Biochemist: The target is bacterial 2-dehydropantoate 2-reductase.

Target sequence: MKITVLGCGALGQLWLTALCKHGHEVQGWLRVPQPYCSVNLIDEDGSIFNESLTANDPDFLAQSDLLLVTLKAWQVSDAVKALAAQLPPTSPILLLHNGMGTLDELKSIAQPLLMGITTHAARRDGNIIVHVASGVTHIGPAPRTGWRLQLSG

Starting binder: DNEVISGMRFRYQEGNDFLELEVYKLERGFFLVWRENGRVTELYTEDREEERQFMAAFAERAHERGIKGIELSLQ

This is the structural model for those sequences.
């Protein structure tokens, strides 16, 4: 799949690494636009992932199958609204933050919203993100935001 | 031939009650499998919009059922 990861902090780099290792096409999306996102991660098994990934490419965003949001809850609403018009209206938006309040703020966007709670732990050690524990990401449906899917064969 | 490039699974399960979507990107197109309790619905498509619509239907179905948590796994 083509996946834009909104936010390139500790959680964002964890997901960019995991998605890359599993063969997905990925980009980062930073608040200050840059042509690339540096990902530096040491996984639990001691393996090292150091890559310079594409970032802030609007053509990639327009073709993304999924928007994965790794921002903190208070950053989410404005950041998602800024991208929603460029994202395909049928592409799900996965919210991976520790709060439920942003769903009401995003009721007006076209895309389906899913809520996820990740149990993956990461810390920043200088410019290297250390993956300190593995977990299972739980994703819940968001309240519908005024659209209906039509399946076509 | 038409090999799997990447996969992702969205799963809800509590006892015998479950809802699952598997999404595979192939060399040519997409293969999606929707499992819901005893039903299986499959889609092969080379149309990215059809693939997205099928994913959006899954998200809507999870909402209709009031499912609050779905496990994401990479395949």
């Amino acid at each position: 799949m083509k996946i834009t990861v909104l936010g390139c902090g500790a959680l964002g780099q964890l997901w960019l690494t995991a998605l890359c290792k599993h063969g997905h096409e990925v980009q980062g999306w930073l608040r200050v636009p840059q042509p690339y996102c540096s990902v530096n991660l040491i996984d639990e098994d001691g393996s090292i992932f150091n890559e310079s990934l594409t970032a802030n490419d609007p053509d990639f965003l327009a073709q993304s199958d999924l928007l994965l949001v790794t921002l903190k809850a208070w950053q989410v609403s404005d950041a998602v609204k800024a991208l929603a018009a460029q994202l395909p209206p049928t592409s799900p938006i996965l919210l991976l933050h520790n709060g439920m309040g942003t769903l009401d703020e995003l009721k007006s966007i076209a895309q389906p919203l899913l809520m996820g709670i990740t149990t993956h732990a990461a810390r920043r050690d200088g410019n290297i993100i250390v993956h300190v524990a593995s977990g299972v990401t739980h994703i819940g449906p968001a309240p519908r935001t005024g659209w209906r899917l039509q399946l076509s064969g | 031939d038409n090999e799997v490039i990447s996969g992702m699974r969205f799963r809800y399960q509590e006892g015998n009650d479950f809802l699952e979507l598997e999404v595979y990107k192939l060399e040519r197109g997409f293969f999606l499998v929707w499992r819901e309790n005893g039903r299986v619905t499959e889609l092969y498509t080379e149309d990215r919009e059809e693939e997205r619509q099928f994913m959006a239907a899954f998200a809507e179905r999870a909402h209709e059922r009031g499912i609050k948590g779905i496990e994401l796994s990479l395949q």

All structures and outcomes here are computed predictions, untested by experiment.

Binder loop residue Ile67 grazes target Gly140 and Pro141. Does Ile67→Val improve binding?

Structural biologist: No; predicted binding is neither better nor worse. Valine makes no lasting contact, suggesting a peripheral position. Ile67 stays.

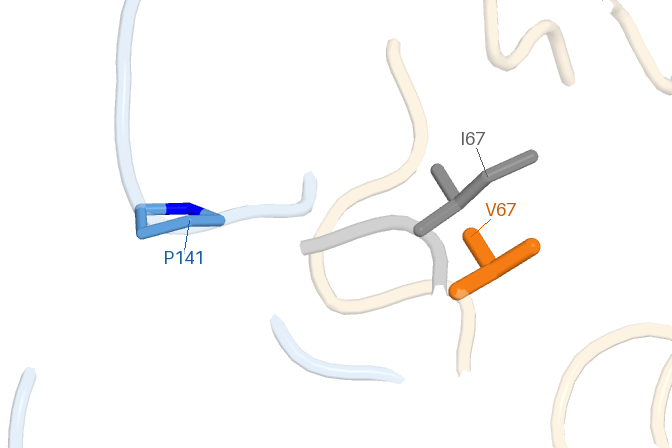
Ile67→Val near target Pro141, with the old side chain gray, the new one orange and target residues blue. Dashes in these pictures mark polar contacts in a single prediction; some don't hold up in repeat predictions, and the text doesn't count them.

Biochemist: Ala62, in the binder's helix, touches target Pro141. Would you estimate that Ala62→Met strengthens, weakens or preserves binding?

Structural biologist: Preserves it, by this estimate. Methionine meets target Leu114 instead, perhaps an even trade of nonpolar contacts. Ala62 stays.

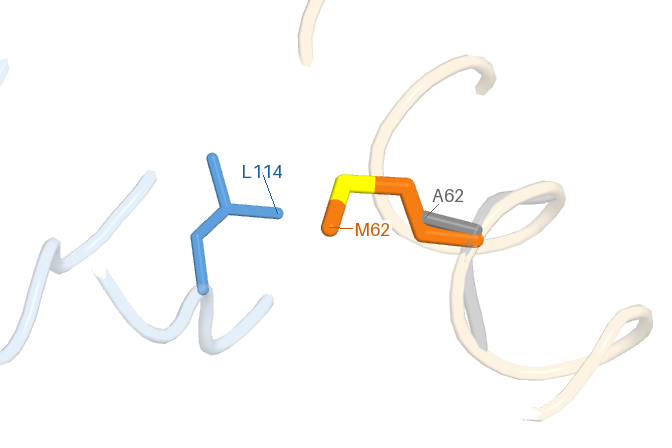
Ala62→Met beside target Leu114, with the old binder overlaid on the new pose.

Biochemist: On that helix, Ala56 touches target Leu149, and Ala59 target Leu114. Is Ala56→Gly + Ala59→Glu stronger than the starting binder?

Structural biologist: No, it is predicted to be weaker, with no reliable placement. Glycine may loosen the helix, or glutamate may bring charge onto a greasy surface.

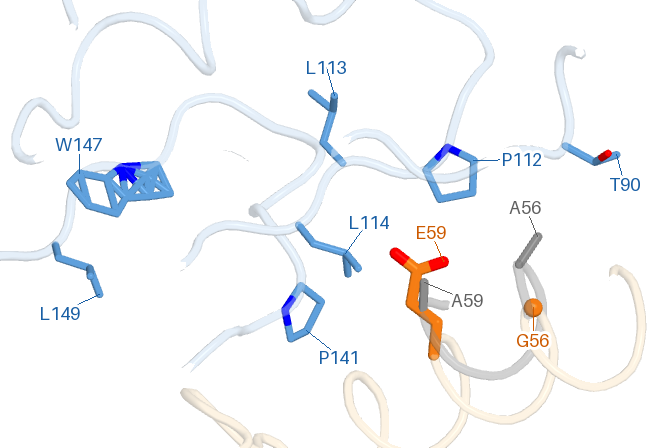
Ala56→Gly + Ala59→Glu near target Pro112, Leu114 and Leu149.

Biochemist: Binder Arg52 forms a salt bridge with target Asp65 and hydrogen bonds with Ser91 and the Gln63 backbone. Binder Leu72 touches target Trp15 and Ile139 and pairs backbones with Thr137. Is Arg52→Ser + Leu72→Tyr stronger or weaker?

Structural biologist: Far weaker in the prediction, and its pose is uncertain. Serine lacks arginine's reach and charge, and tyrosine may crowd its site; either could be responsible.

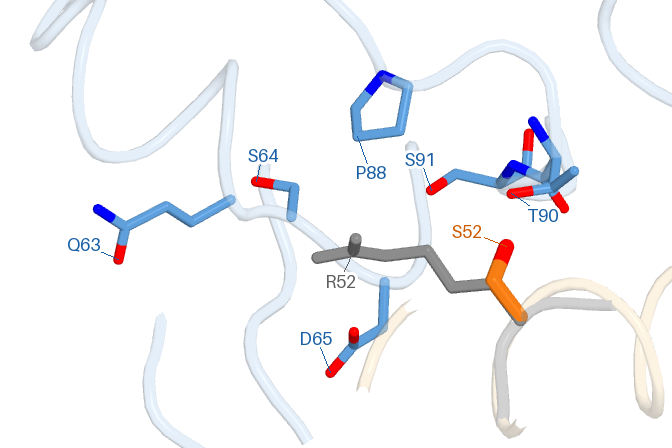
Arg52→Ser overlaid on the earlier pose, near target Gln63, Asp65 and Ser91.

Biochemist: Binder Ala59 rests against target Leu114, while binder Gly69 skims target Ile139 and Gly140. Is Ala59→Val + Gly69→Glu an improvement?

Structural biologist: Yes, a large predicted improvement, making this the best design so far. The binder shifts: Val59 meets target Pro92 and Pro112, Glu69 meets target Met115 and Ile117, and binder Lys68 pairs backbones with Met115. Fuller packing and new strand pairing may both help, though neither mutation is isolated.

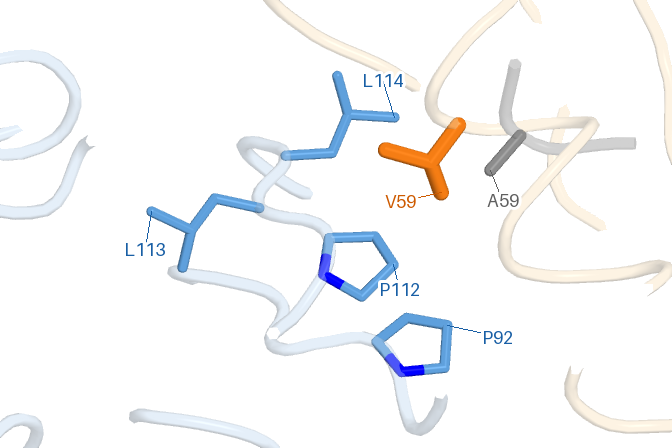
Ala59→Val among target Pro92, Pro112, Leu113 and Leu114.

Biochemist: Binder Glu69 now lies against target Met115 and Ile117. What is your estimate for Glu69→Pro?

Structural biologist: It greatly weakens binding, by this estimate. Proline still touches Met115, but the pose shifts and binder Lys68 loses its backbone bond there. Proline's ring probably distorts the pairing strand.

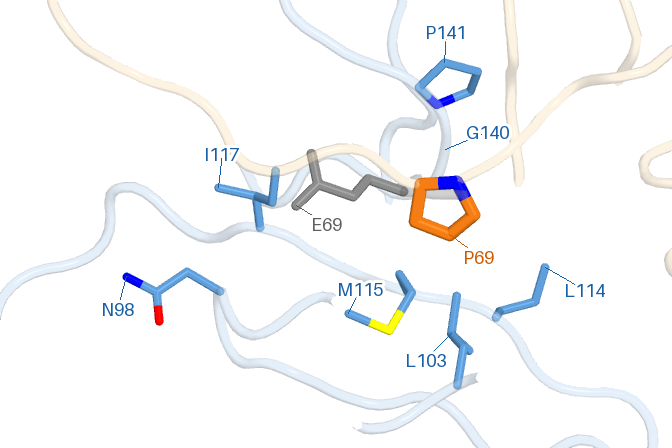
Glu69→Pro near target Leu114, Met115 and Ile117.

Biochemist: Binder Arg52 still bonds to target Asp65 and Gln63 and touches Pro88 and Thr90. Is Arg52→Phe stronger than the best design so far?

Structural biologist: No, it is predicted to be far weaker, without a dependable pose. A likely cause is that phenylalanine can supply neither the salt bridge nor the side-chain hydrogen bond.

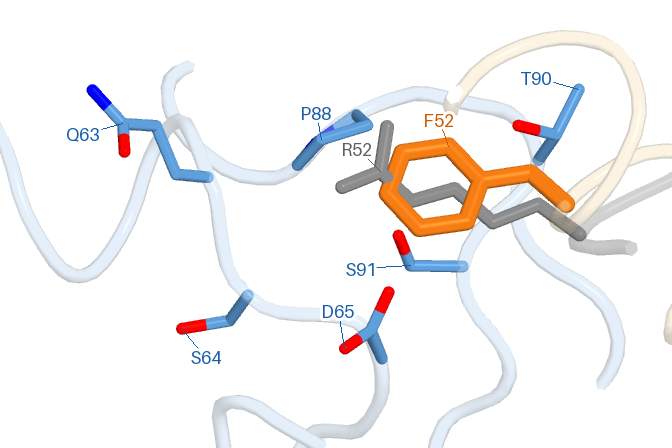
Arg52→Phe near target Gln63, Asp65, Pro88 and Thr90.

Biochemist: At that same site, is Arg52→Lys stronger or weaker than the best design so far?

Structural biologist: Far weaker, as modelled. Lysine touches target Asp65 in a shifted pose, without the salt bridge or the Gln63 bond. Charge alone seems insufficient; arginine's longer, forked side chain can bridge several partners.

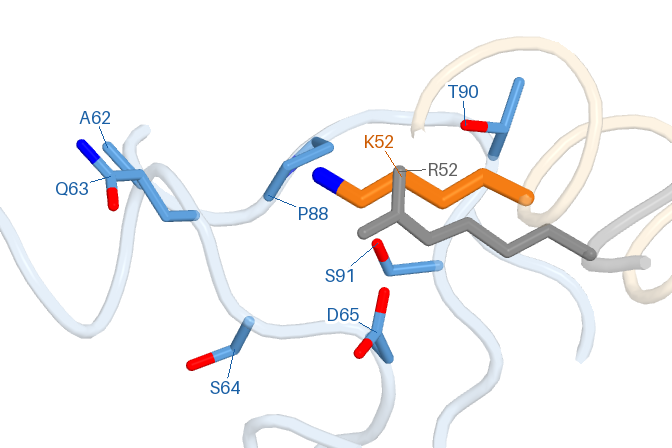
Arg52→Lys near target Gln63, Asp65 and Thr90.

Biochemist: Binder Gly7 hydrogen-bonds through its backbone to target His24, while binder Glu50 has no stable partner on the target. Does Gly7→Leu + Glu50→Tyr improve binding?

Structural biologist: No, a predicted regression. Leu7 only brushes His24, binder Ser6 loses its bond to that histidine, and Tyr50 gains no lasting contact. Bulk at position 7 may disturb the close approach, though Tyr50 could contribute.

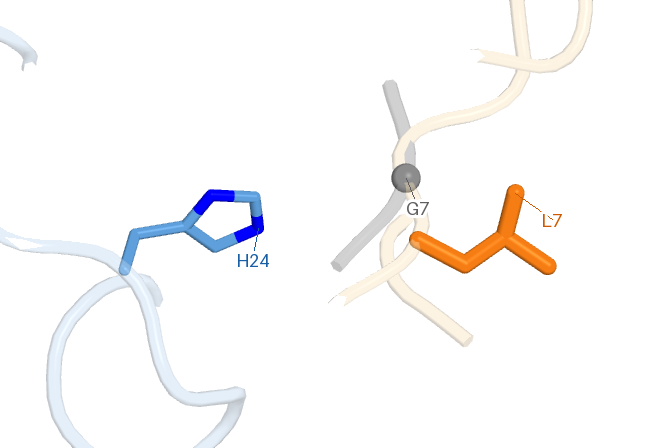
Gly7→Leu beside target His24.

Biochemist: Binder Val59 touches target Pro92 and Pro112; binder Leu72 nestles among target Trp15, Leu68 and Leu94 and pairs with Ile117. Does Val59→Phe + Leu72→Met strengthen, weaken or preserve binding?

Structural biologist: Weakens it, by this estimate. Phe59 reaches target Leu114, Ile139 and Trp147, but the pose moves and Met72 loses Leu68 and the Ile117 backbone bond. The new packing may come at the expense of the strand's fit.

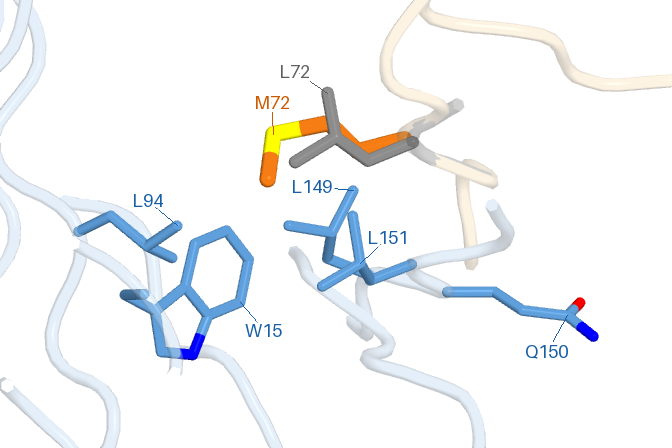
Leu72→Met near target Trp15 and Leu94, with the old binder overlaid on the new pose.

Biochemist: Binder Glu42 makes no persistent target contact, and Leu72 occupies that hydrophobic patch. Is the Glu42→Tyr + Leu72→Ile mutant stronger?

Structural biologist: No, it is computed to be weaker. Tyr42 reaches target Trp147, while Ile72 gains target Gly116 but loses Leu68 and the Ile117 bond. Leucine's shape may fit better, although position 72 never changes alone.

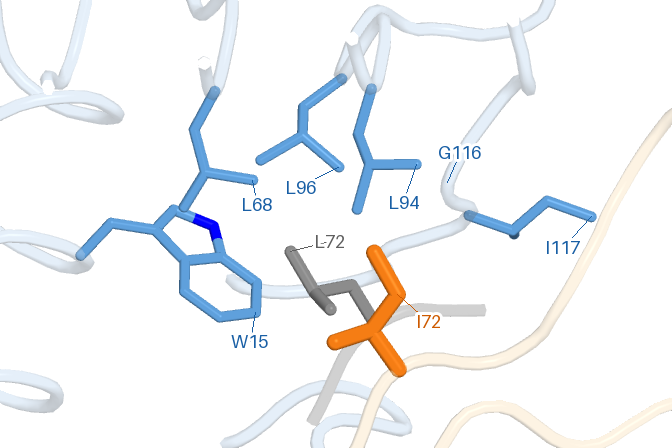
Leu72→Ile among target Trp15, Leu68, Leu94 and Ile117.

Biochemist: Binder Thr41 has no regular target partner, and Glu69 lies against target Met115 and Ile117. Is Thr41→Val + Glu69→Pro an improvement?

Structural biologist: No, a large predicted regression. Val41 stays out of contact, and Pro69 moves to target His138. Proline is the likely cause, given its effect alone.

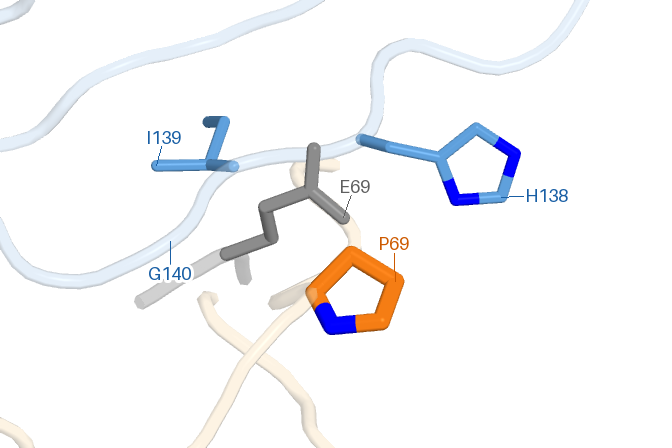
Glu69→Pro near target His138, with the old binder overlaid on the new pose.

Biochemist: Binder Lys68 pairs backbones with target Met115. What is your estimate for Lys68→Tyr?

Structural biologist: It strengthens predicted binding and is carried forward. The pose adjusts, the backbone bond remains, and the ring settles against target Met100 and Leu103, probably covering that nonpolar surface better than lysine.

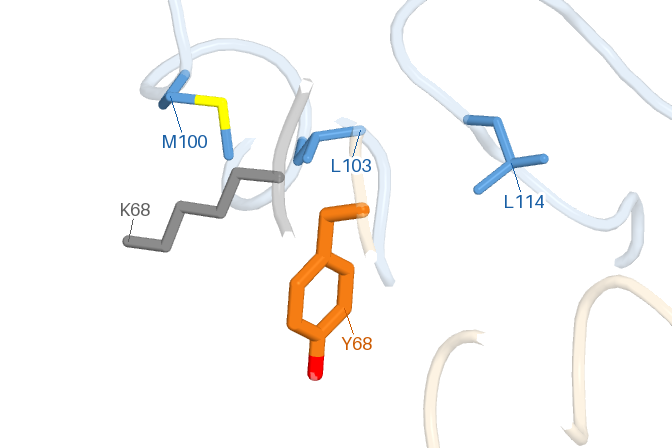
Lys68→Tyr beside target Met100, Leu103 and Leu114.

Biochemist: Binder Glu51 sits near target Asp65, which is also negative. Binder Ile70 touches target Leu114 and pairs backbones with Met115 and Ile117. Is Glu51→Met + Ile70→Val stronger than the best design so far?

Structural biologist: Yes, it is predicted to be stronger, and both mutations are kept. Met51 rests against Asp65, while Val70 retains isoleucine's contacts. Relief of charge repulsion is plausible, but valine's share is unknown.

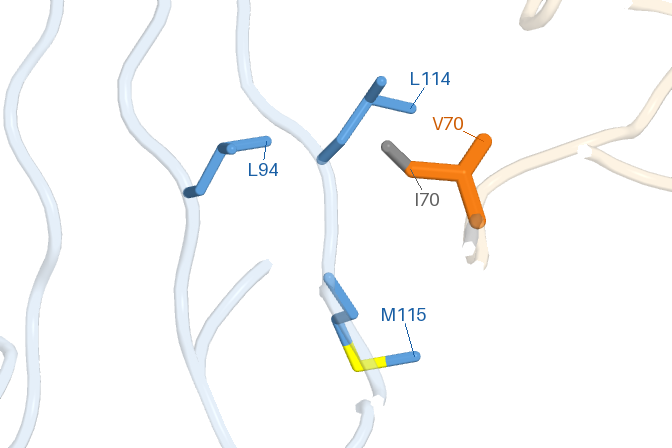
Ile70→Val near target Leu94, Leu114 and Met115.

Biochemist: Binder Ile5 grazes target His22 and Gly23, and Tyr68 covers target Met100 and Leu103. Is Ile5→Val + Tyr68→Phe stronger?

Structural biologist: No, equivalent in the prediction, so neither is kept. Val5 remains peripheral, and Phe68 keeps Leu103 and the backbone bond but loses Met100. Tyrosine's hydroxyl appears dispensable.

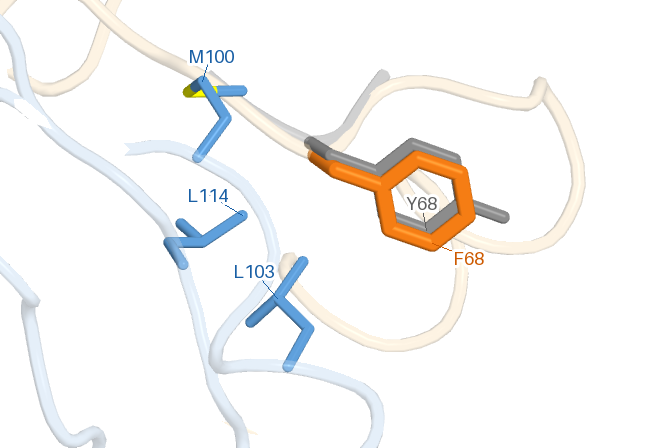
Tyr68→Phe beside target Met100 and Leu103.

Biochemist: With binder Tyr68 on that patch and Glu69 against target Met115 and Ile117, is Tyr68→Leu + Glu69→Gly stronger or weaker?

Structural biologist: Neither; it is modelled about on par, so the design is unchanged. Binder Leu68 retains target Leu103 and the Met115 bond, while Gly69 makes only glancing contacts. Backbone pairing may matter more here than the glutamate side chain.

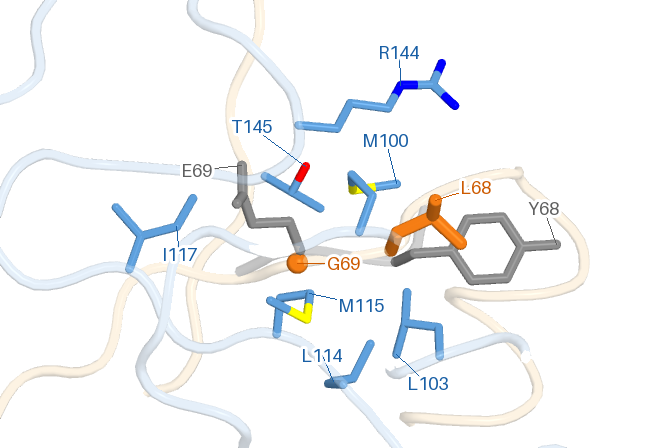
Tyr68→Leu + Glu69→Gly near target Leu103, Met115 and Ile117.

Biochemist: Binder Ser6 bonds to the target's Met1 backbone and touches Gly23 and His24. Binder Leu74 contacts target Trp15, Ala18, Leu19 and His22. Does Ser6→Tyr + Leu74→Ile improve binding?

Structural biologist: No, a large predicted regression. Both positions keep their partners, although binder Met8 loses target His24 and binder Val23 loses target Met1. These contacts do not explain so large a drop or single out either mutation.

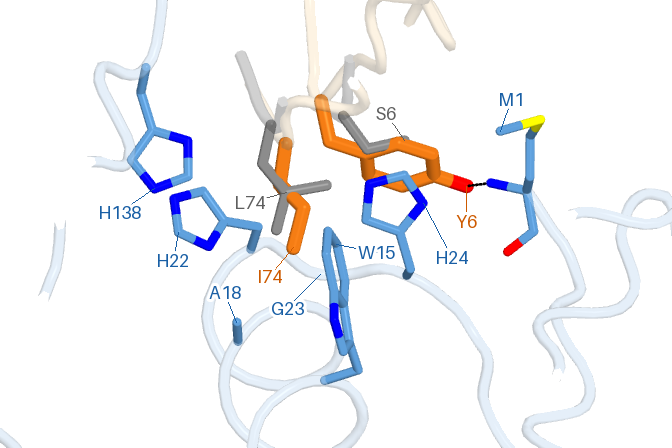
Ser6→Tyr + Leu74→Ile near target Met1, Trp15, His22 and His24, with the old binder overlaid on the new pose.

Biochemist: Which design ranks best overall?

Structural biologist: The one carrying Glu51→Met + Ala59→Val + Lys68→Tyr + Gly69→Glu + Ile70→Val. It is predicted to bind far better than the start, with a confidently modelled interface.

Its sequence: DNEVISGMRFRYQEGNDFLELEVYKLERGFFLVWRENGRVTELYTEDREEMRQFMAAFVERAHERGIYEVELSLQ

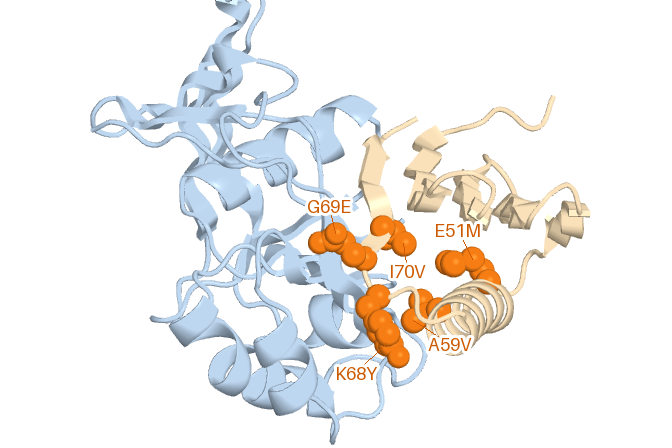
The final complex, with the target pale blue, the binder pale orange and side chains that differ from the start as orange spheres.

Biochemist: What does this target want from a binder?

Structural biologist: The predictions favor arginine at binder position 52, bridging target Asp65 and Gln63, and possibly an uncharged neighbor at 51. They favor binder positions 68, 70 and 72 pairing backbones with target Met115 and Ile117. Around that pairing they prefer nonpolar packing: an aromatic residue or leucine at 68 against target Leu103, valine at 59 and 70 by target Leu114, and leucine at 72 and 74 around target Trp15.

They disfavor proline at binder position 69 and replacing Arg52, even with lysine. More tentatively, because the evidence comes from paired mutations, they favor keeping binder Ser6 and Gly7 small beside target His24, and avoiding a negative charge or a large ring at binder position 59.